The antibody Fv in this design run covers a patch on a JAB domain-containing protein from Lachnospiraceae: one face of a helix, the loop leading into it, and neighboring residues from later in the chain.

Target: MEKEHKLKVVSIRLVDDPPLFSKKPLHTSADAVEVIGEELQKYDRELFCILNLRTNGQVINMNIVSTGTLNAALVHPREVFKSAILSNASDIILIHNHPSGNCAPSSLDVQITENLRKCGELLGIPVKDHIIIGSGKAYYSFVENGLLKQTGKSTGMNIAAEKGMNGQTR

Starting design: VH: QVQLQQSGAELVKPGASVKLSCKASGYFSNNEFQNWVRQRPEQGLEWIGWILASVGVAQYNEKFKGKATLTTDTSSSTAYMQLSRLTSEDSAVYFCARLDDETFTYYWGQGTLVTVSA VL: DIVMTQSPATLSVTPGDRVSLSCRASQSIGKKLHWYQQKSHESPRLLIKYASQLASGIPSRFSGSGSGSDFTLSINSVEPEDVGVYYCQNGSPKKMTFGAGTKLELK

Computed backbone of the complex, before any changes:
């Protein structure tokens, strides 16, 4: 009898973590961003997250990509898009916090966002927006501030009405 | 320590374009915001915009959209600003300035005088 | 936006005078306030960072004070070479945010 040779066969899946809870219904991506933002404001370190979306803008899930000091190696496109690909996401929203409370983007935030935008374009999973969460109700949207083009649909979240953009008018 | 060397004075006619340069020397990072500022005679500092060389992303003061275009050449550590359709109101000194990401203070170039005269 | 208000707009002085220049932020900025001097035909020069820390190479006659929303630049004995415009900068935002300046001139 000849020896058999193995070809490894694998399956790929997402594993659920404990959910975030909301007292309000989670109907839109804007509802999810608000819940995530409230959670991220509790931390004294940076967390980088994505929100995976369906074609109609419905939320699929949220993935925490990185905790602690952000840099381009830690927020690598492979790690960001891993959950998006496995979720069959149509597009994604990037979300992270600044523990200082100042939601203005750093040069690293701008660099990371542009690199992820290019990768999303190539993969057919566009980056719809990047939201930086500050203290209170302060936030910064890359789309609202012209650092990302709107991808043909609004986020459904009117973040500009939240008077939290402290001195960040371009 | 970083030094910013700007191009020489320009004398141009109304309606023309000019391209100003700002070269960084010494220790520097492509991941710092490179700002441009206008100062008309006896006036304060007017922010024009910034560019981030590492990714080529720029943000502009609305007043200068269509007037100013920011670019970089990372191989020469040089930032550029093109000013188009010049008028006498554009006669000014133009500074480049880099924002230090740690202190949020600015390093300044020496300025370039642009004179728009018929 | 946090508005930076400088006063007076112009200050006429005699050499040897003690002078104070005011900068007020519309909201608290802690100690993230920087001062610059711009002499005629020159670029701005950093004088003081973080409200009170003297920058390298700056004469000791310059000092800064304040925290929160009210800040002062002091020159304890003005010299003729101090003529110029003094700007305060809000060091909190990454967007360039300066006051309108105080012009210091000789009588």
């Amino acid at each position: 009898m000849e020896k058999e040779h193995k070809l490894k066969v694998v399956s790929i899946r997402l594993v659920d973590d404990p959910p975030l809870f909301s007292k309000k219904p989670l109907h839109t991506s804007a509802d999810a961003v608000e819940v995530i933002g409230e959670e991220l404001q509790k931390y004294d370190r940076e967390l980088f997250c994505i929100l995976n979306l369906r074609t109609n803008g419905q939320v699929i899930n949220m993935n925490i990509v990185s905790t602690g000091t952000l840099n381009a190696a830690l927020v690598h496109p492979r790690e960001v898009f891993k959950s998006a690909i496995l979720s069959n996401a149509s597009d994604i929203i990037l979300i992270h916090n600044h523990p200082s409370g100042n939601c203005a983007p750093s040069s690293l935030d701008v660099q990371i966002t542009e690199n992820l935008r290019k990768c999303g374009e190539l993969l057919g999973i566009p980056v719809k927006d990047h939201i930086i969460i500050g203290s209170g109700k302060a936030y910064y949207s890359f789309v609202e501030n012209g650092l990302l083009k709107q991808t043909g649909k609004s986020t459904g979240m009117n973040i500009a009405a939240e008077k939290g953009m402290n001195g960040q008018t371009r | 320590q970083v030094q910013l060397q700007q191009s020489g004075a320009e004398l141009v006619k109304p309606g023309a374009s000019v391209k100003l340069s700002c070269k960084a020397s010494g220790y520097f990072s492509n991941n710092e915001f490179q700002n441009w500022v206008r100062q008309r005679p006896e006036q304060g500092l007017e922010w024009i915009g910034w560019i981030l060389a590492s990714v080529g992303v720029a943000q502009y003061n609305e007043k200068f959209k269509g007037k100013a275009t920011l670019t970089t050449d990372t191989s020469s550590s040089t930032a550029y600003m093109q000013l188009s359709r010049l008028t006498s109101e554009d006669s000014a000194v133009y500074f480049c300035a880099r924002l230090d990401d740690e202190t949020f203070t600015y390093y300044w170039g020496q300025g370039t005088l642009v004179t728009v005269s018929a | 936006d946090i508005v930076m208000t400088q006063s007076p707009a112009t200050l006429s002085v005699t050499p040897g005078d003690r002078v104070s220049l005011s900068c007020r932020a519309s909201q608290s900025i802690g100690k993230k306030l920087h001062w610059y001097q711009q002499k005629s035909h020159e670029s701005p020069r950093l004088l003081i960072k973080y409200a009170s820390q003297l920058a390298s190479g700056i004469p000791s006659r310059f000092s800064g004070s304040g925290s929160g929303s009210d800040f002062t630049l002091s020159i304890n004995s003005v010299e003729p070479e101090d003529v110029g415009v003094y700007y305060c900068q809000n060091g909190s935002p990454k967007k360039m945010t300066f006051g309108a300046g105080t012009k210091l001139e000789l009588k």

All structures and binding changes here are computed predictions, not measurements. Numbering is sequential along each chain, and residues without a heavy-chain or light-chain label belong to the target. Each step is compared with the reference, the best design so far.

## Step 1

Problem: Heavy-chain S54 grazes Q111, heavy-chain D101 hydrogen-bonds to S107, and light-chain S92 bonds to N102 through its backbone. What do heavy-chain S54G and D101Y do alongside light-chain S92N?

Solution: The variant ranks far lower, with no reliable pose. Tyrosine may fit poorly where the small carboxylate meets S107, but no mutation is isolated.

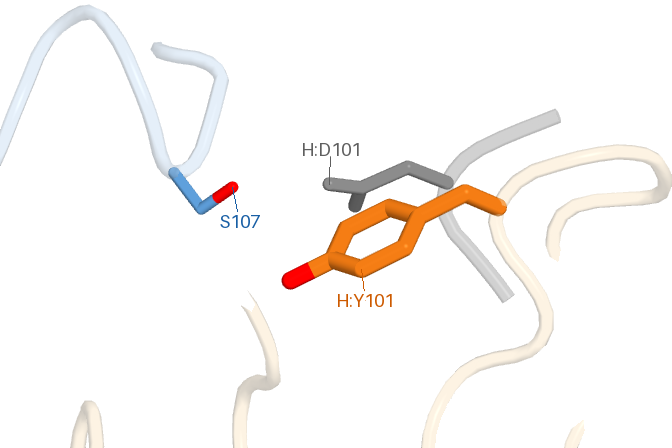
Heavy-chain D101Y near S107, with the old side chain gray, the new one orange and the target blue. These views use one predicted model apiece and draw its polar contacts as dashes; a bond that most other predictions lack is treated as absent in the text.

## Step 2

Problem: Heavy-chain F33 rests on S106, S107 and V110, heavy-chain Q59 bonds to the N145 backbone, and heavy-chain D101 to S107. How do heavy-chain F33A, Q59E and D101N fare?

Solution: They rank far lower, and placement is uncertain. Removing the ring while altering two hydrogen-bonding partners plausibly costs too much.

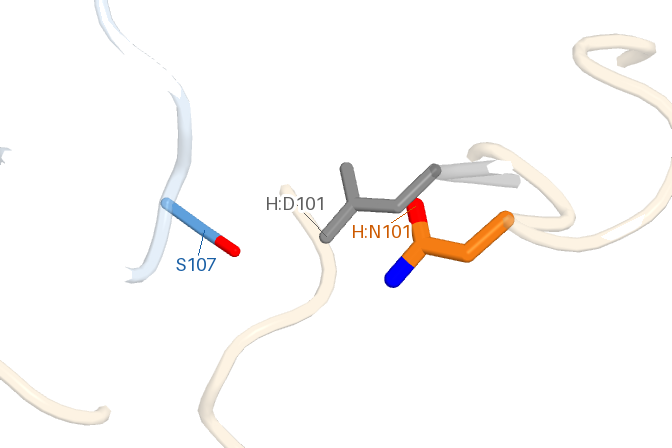
Heavy-chain D101N near S107, overlaid on the reference pose.

## Step 3

Problem: Heavy-chain F33 lies against S106, S107 and V110, and heavy-chain W50 against V110 and L147. What follows from heavy-chain F33Y and W50Q?

Solution: Again the design ranks far lower, without a dependable pose. Both mutations add polarity beside V110, which probably prefers nonpolar cover.

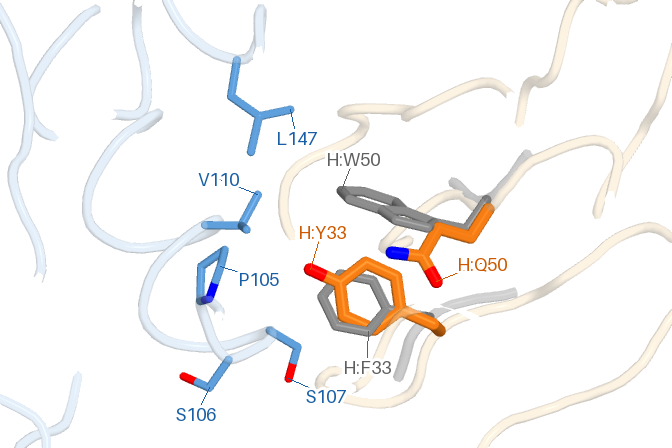
Heavy-chain F33Y and W50Q overlaid on the reference pose, near S106, S107, V110 and L147.

## Step 4

Problem: Heavy-chain L52 contacts S107 and V110, while light-chain A55 has no stable contact. What about heavy-chain L52I with light-chain A55L?

Solution: This pair ranks higher and becomes the reference. The isoleucine keeps both contacts, the new leucine makes none, and heavy-chain F33 loses V110. Isoleucine's branching may suit the helix, though the contacts do not explain the gain.

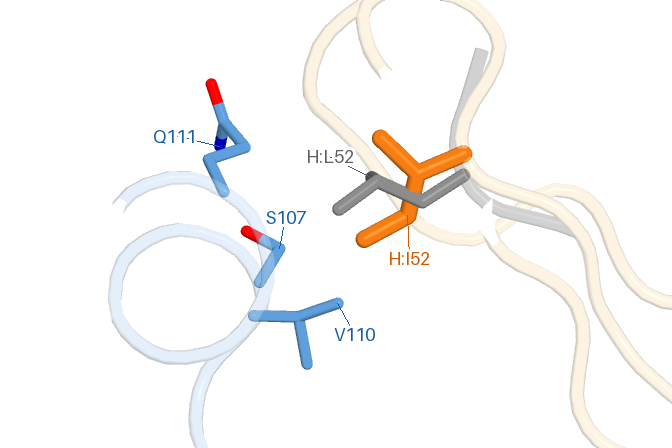
Heavy-chain L52I beside S107, V110 and Q111.

## Step 5

Problem: Heavy-chain V55 sits against Q111 and E114, and light-chain S92 brushes N102. How does heavy-chain V55H combine with light-chain S92L?

Solution: The combination ranks far lower and has no trustworthy pose. Either larger side chain could crowd the interface.

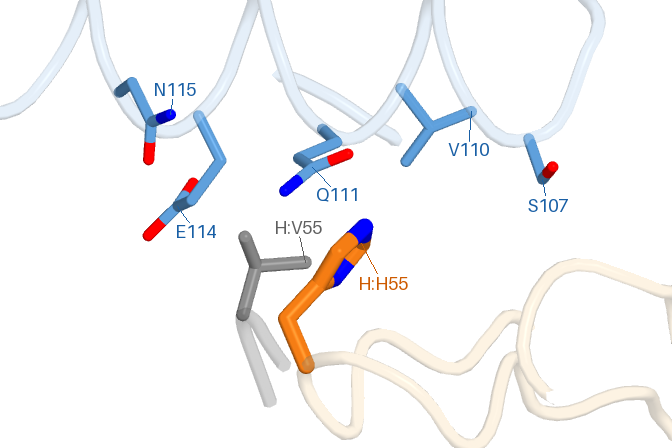
Heavy-chain V55H near Q111, E114 and N115.

## Step 6

Problem: Heavy-chain V55 touches Q111 and E114, while heavy-chain Q59 bonds to the N145 backbone and touches L147. What if heavy-chain V55H accompanies heavy-chain Q59V?

Solution: With its pose unresolved, this too ranks far lower. Histidine is the shared suspect, perhaps too bulky against the helix, but valine also cannot supply glutamine's side-chain hydrogen bond.

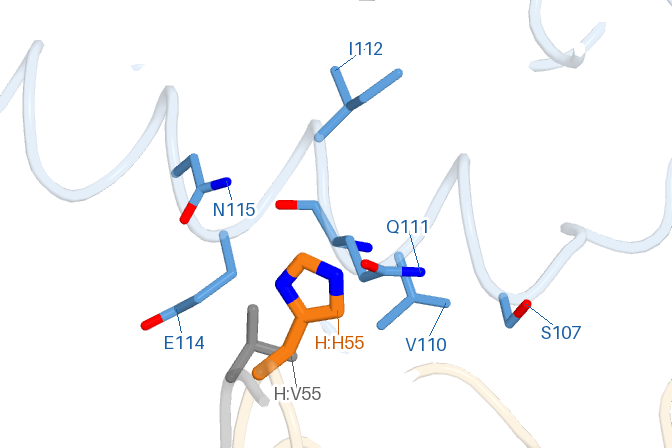
Heavy-chain V55H overlaid on the reference pose, near Q111 and E114.

## Step 7

Problem: Heavy-chain S54 skims Q111, and light-chain K95 has no lasting contact in the reference. Where do heavy-chain S54V and light-chain K95I lead?

Solution: They lead to a design that ranks far lower. The valine packs against Q111 and the isoleucine makes no steady contact. Lost polarity at either site might matter, but the contacts leave the drop unexplained.

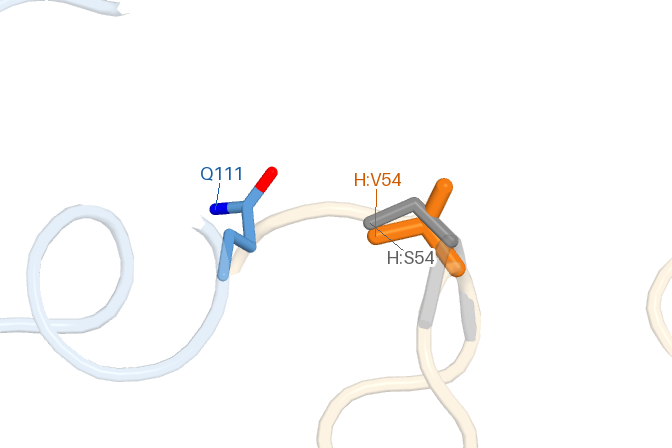
Heavy-chain S54V beside Q111.

## Step 8

Problem: Light-chain K94 leans on P105. What does light-chain K94I do alone?

Solution: It ranks higher and is carried forward. Isoleucine keeps the P105 contact, and heavy-chain F33 regains V110. A nonpolar side chain likely suits the proline ring better than charged lysine.

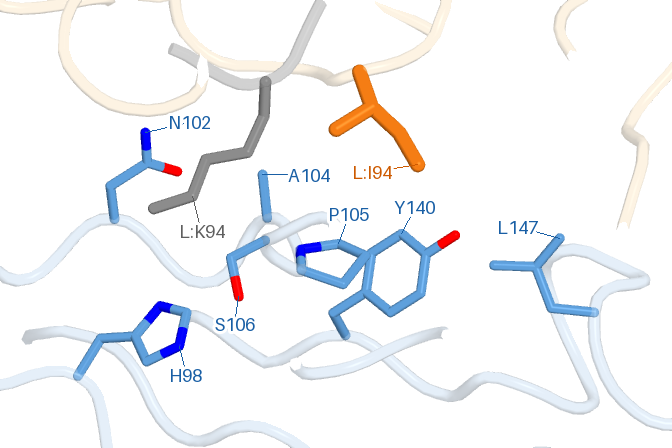
Light-chain K94I near A104, P105 and S106.

## Step 9

Problem: Light-chain G91 has no consistent contact, and light-chain S92 grazes N102 and A104. What comes of light-chain G91F and S92K?

Solution: The result ranks far lower. The pose shifts, and neither new residue holds a contact. The added bulk may not fit beside the target's loop.

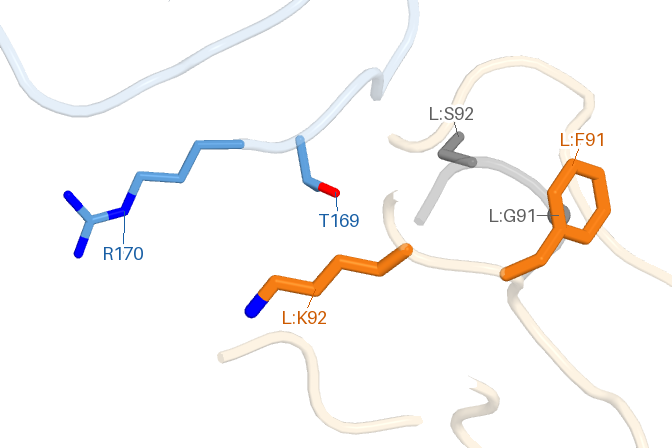
Light-chain G91F and S92K near T169 and R170, with the old binder overlaid on the new pose.

## Step 10

Problem: Heavy-chain F28 makes no stable contact, and light-chain S92 lightly touches N102 and A104. How do heavy-chain F28D and light-chain S92N perform?

Solution: Ranking higher, they join the reference. Their own contacts are unchanged, but heavy-chain S54 gains a hydrogen bond to Q111 and heavy-chain D101 packs against S107, suggesting an indirect benefit. Asparagine is evidently tolerated here, so step 1 more likely suffered from its heavy-chain mutations.

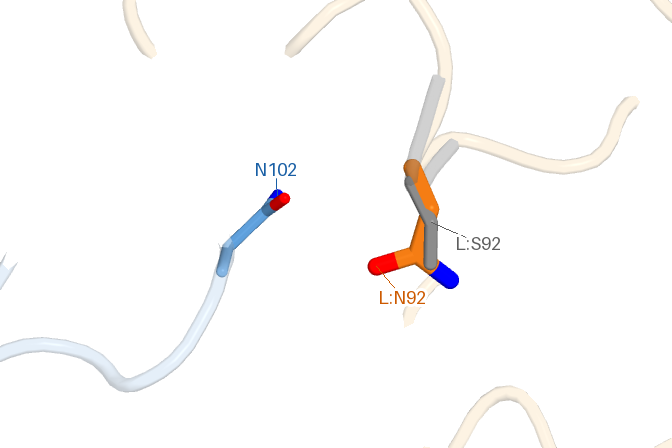
Light-chain S92N beside N102.

## Step 11

Problem: Heavy-chain N31 bonds through its backbone to S107 and Q111 and rests on Q111, while heavy-chain F104 touches A104. What happens with heavy-chain N31K and F104E?

Solution: The variant ranks about level, so the reference stays. Lysine keeps asparagine's contacts, probably because backbone bonds depend little on the side chain. Glutamate loses A104, and heavy-chain D101 loses its packing on S107 and its bond to that backbone, at no evident net cost.

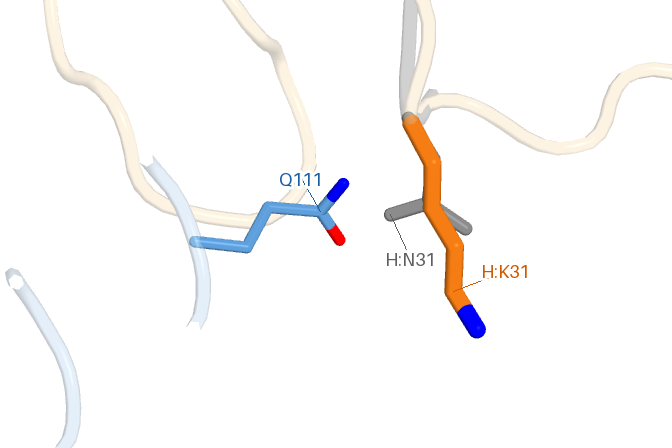
Heavy-chain N31K beside Q111.

## Step 12

Problem: Light-chain N92 just reaches N102 and A104. What does light-chain N92A change?

Solution: The rank hardly moves, and asparagine stays. Alanine grazes the same residues, although heavy-chain F104 loses A104 and heavy-chain D101 loses the same S107 contacts as in step 11. The amide therefore seems dispensable.

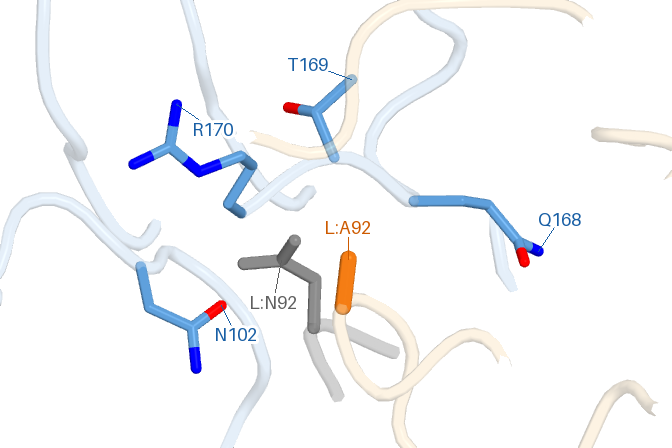
Light-chain N92A near N102 and T169, with the old binder overlaid on the new pose.

## Step 13

Problem: Light-chain K32 brushes N102, light-chain L54 has no steady contact, and light-chain P93 brushes A104. What do light-chain K32G, L54S and P93S bring?

Solution: The trio ranks higher and becomes the reference. Light-chain S93 still grazes A104, the other two make no stable contact, and heavy-chain D101 gains packing on S106. Smaller, more flexible residues may help the loops settle, but none can take individual credit.

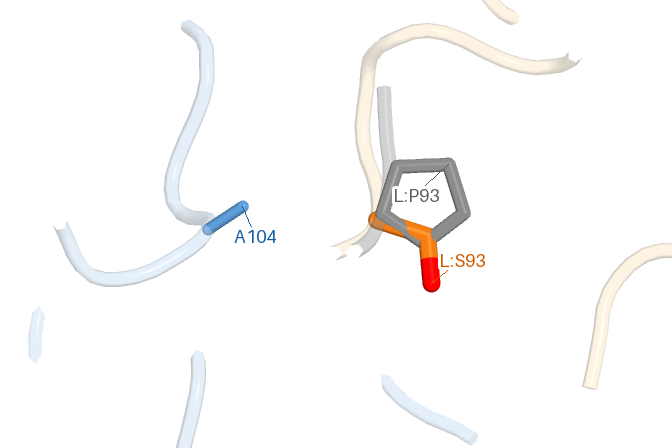
Light-chain P93S beside A104.

## Step 14

Problem: Heavy-chain S54 hydrogen-bonds to Q111. What is the effect of heavy-chain S54Q?

Solution: It ranks about the same, and serine remains. Glutamine trades the bond for packing on Q111, so neither small size nor that bond appears essential.

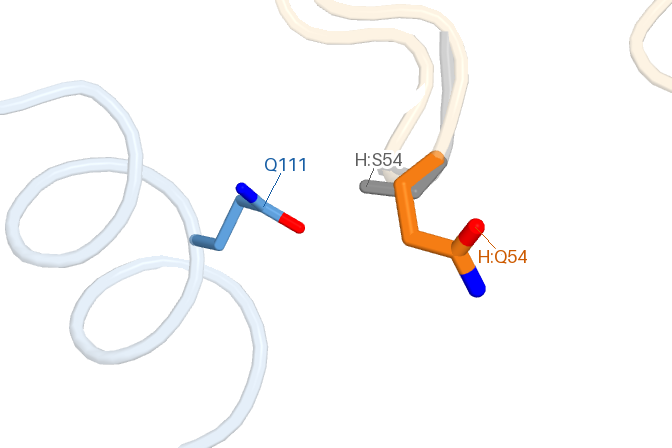
Heavy-chain S54Q beside Q111.

## What the target wants

The best design, from step 13, ranks far higher than the start and has a confidently predicted interface. It carries heavy-chain F28D and L52I with light-chain K32G, L54S, A55L, S92N, P93S and K94I.

Final design: VH: QVQLQQSGAELVKPGASVKLSCKASGYDSNNEFQNWVRQRPEQGLEWIGWIIASVGVAQYNEKFKGKATLTTDTSSSTAYMQLSRLTSEDSAVYFCARLDDETFTYYWGQGTLVTVSA VL: DIVMTQSPATLSVTPGDRVSLSCRASQSIGKGLHWYQQKSHESPRLLIKYASQSLSGIPSRFSGSGSGSDFTLSINSVEPEDVGVYYCQNGNSIKMTFGAGTKLELK

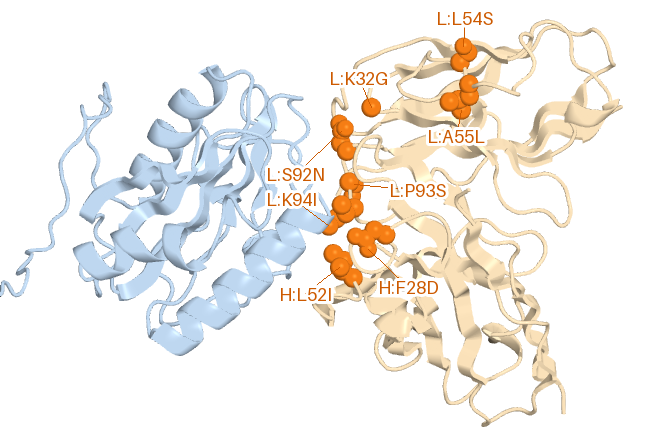
The final complex, with the target pale blue, the binder pale orange and mutated side chains as orange spheres.

The predictions favor nonpolar cover along the helix: heavy-chain F33, I52, V55 and V57 span S107, V110, Q111 and E114, with heavy-chain W50 on nearby L147. The best-isolated gain is hydrophobic light-chain I94 against P105.

Polar partners complete the modelled interface. Heavy-chain D101 bonds to S107, heavy-chain Q59 to the N145 backbone, and the heavy-chain N31 backbone to S107 and Q111. Heavy-chain S54 bonds to Q111, though glutamine serves equally. Light-chain G91 and N92 bond to N102, yet alanine was tolerated at the latter position.

Designs rank far lower when they trim or polarize the heavy-chain aromatics at 33 and 50, replace heavy-chain Q59 or D101, put histidine at heavy-chain 55, or add large side chains at light-chain 91 and 92. These mutations all came in combinations, so each is a warning rather than a demonstrated cause.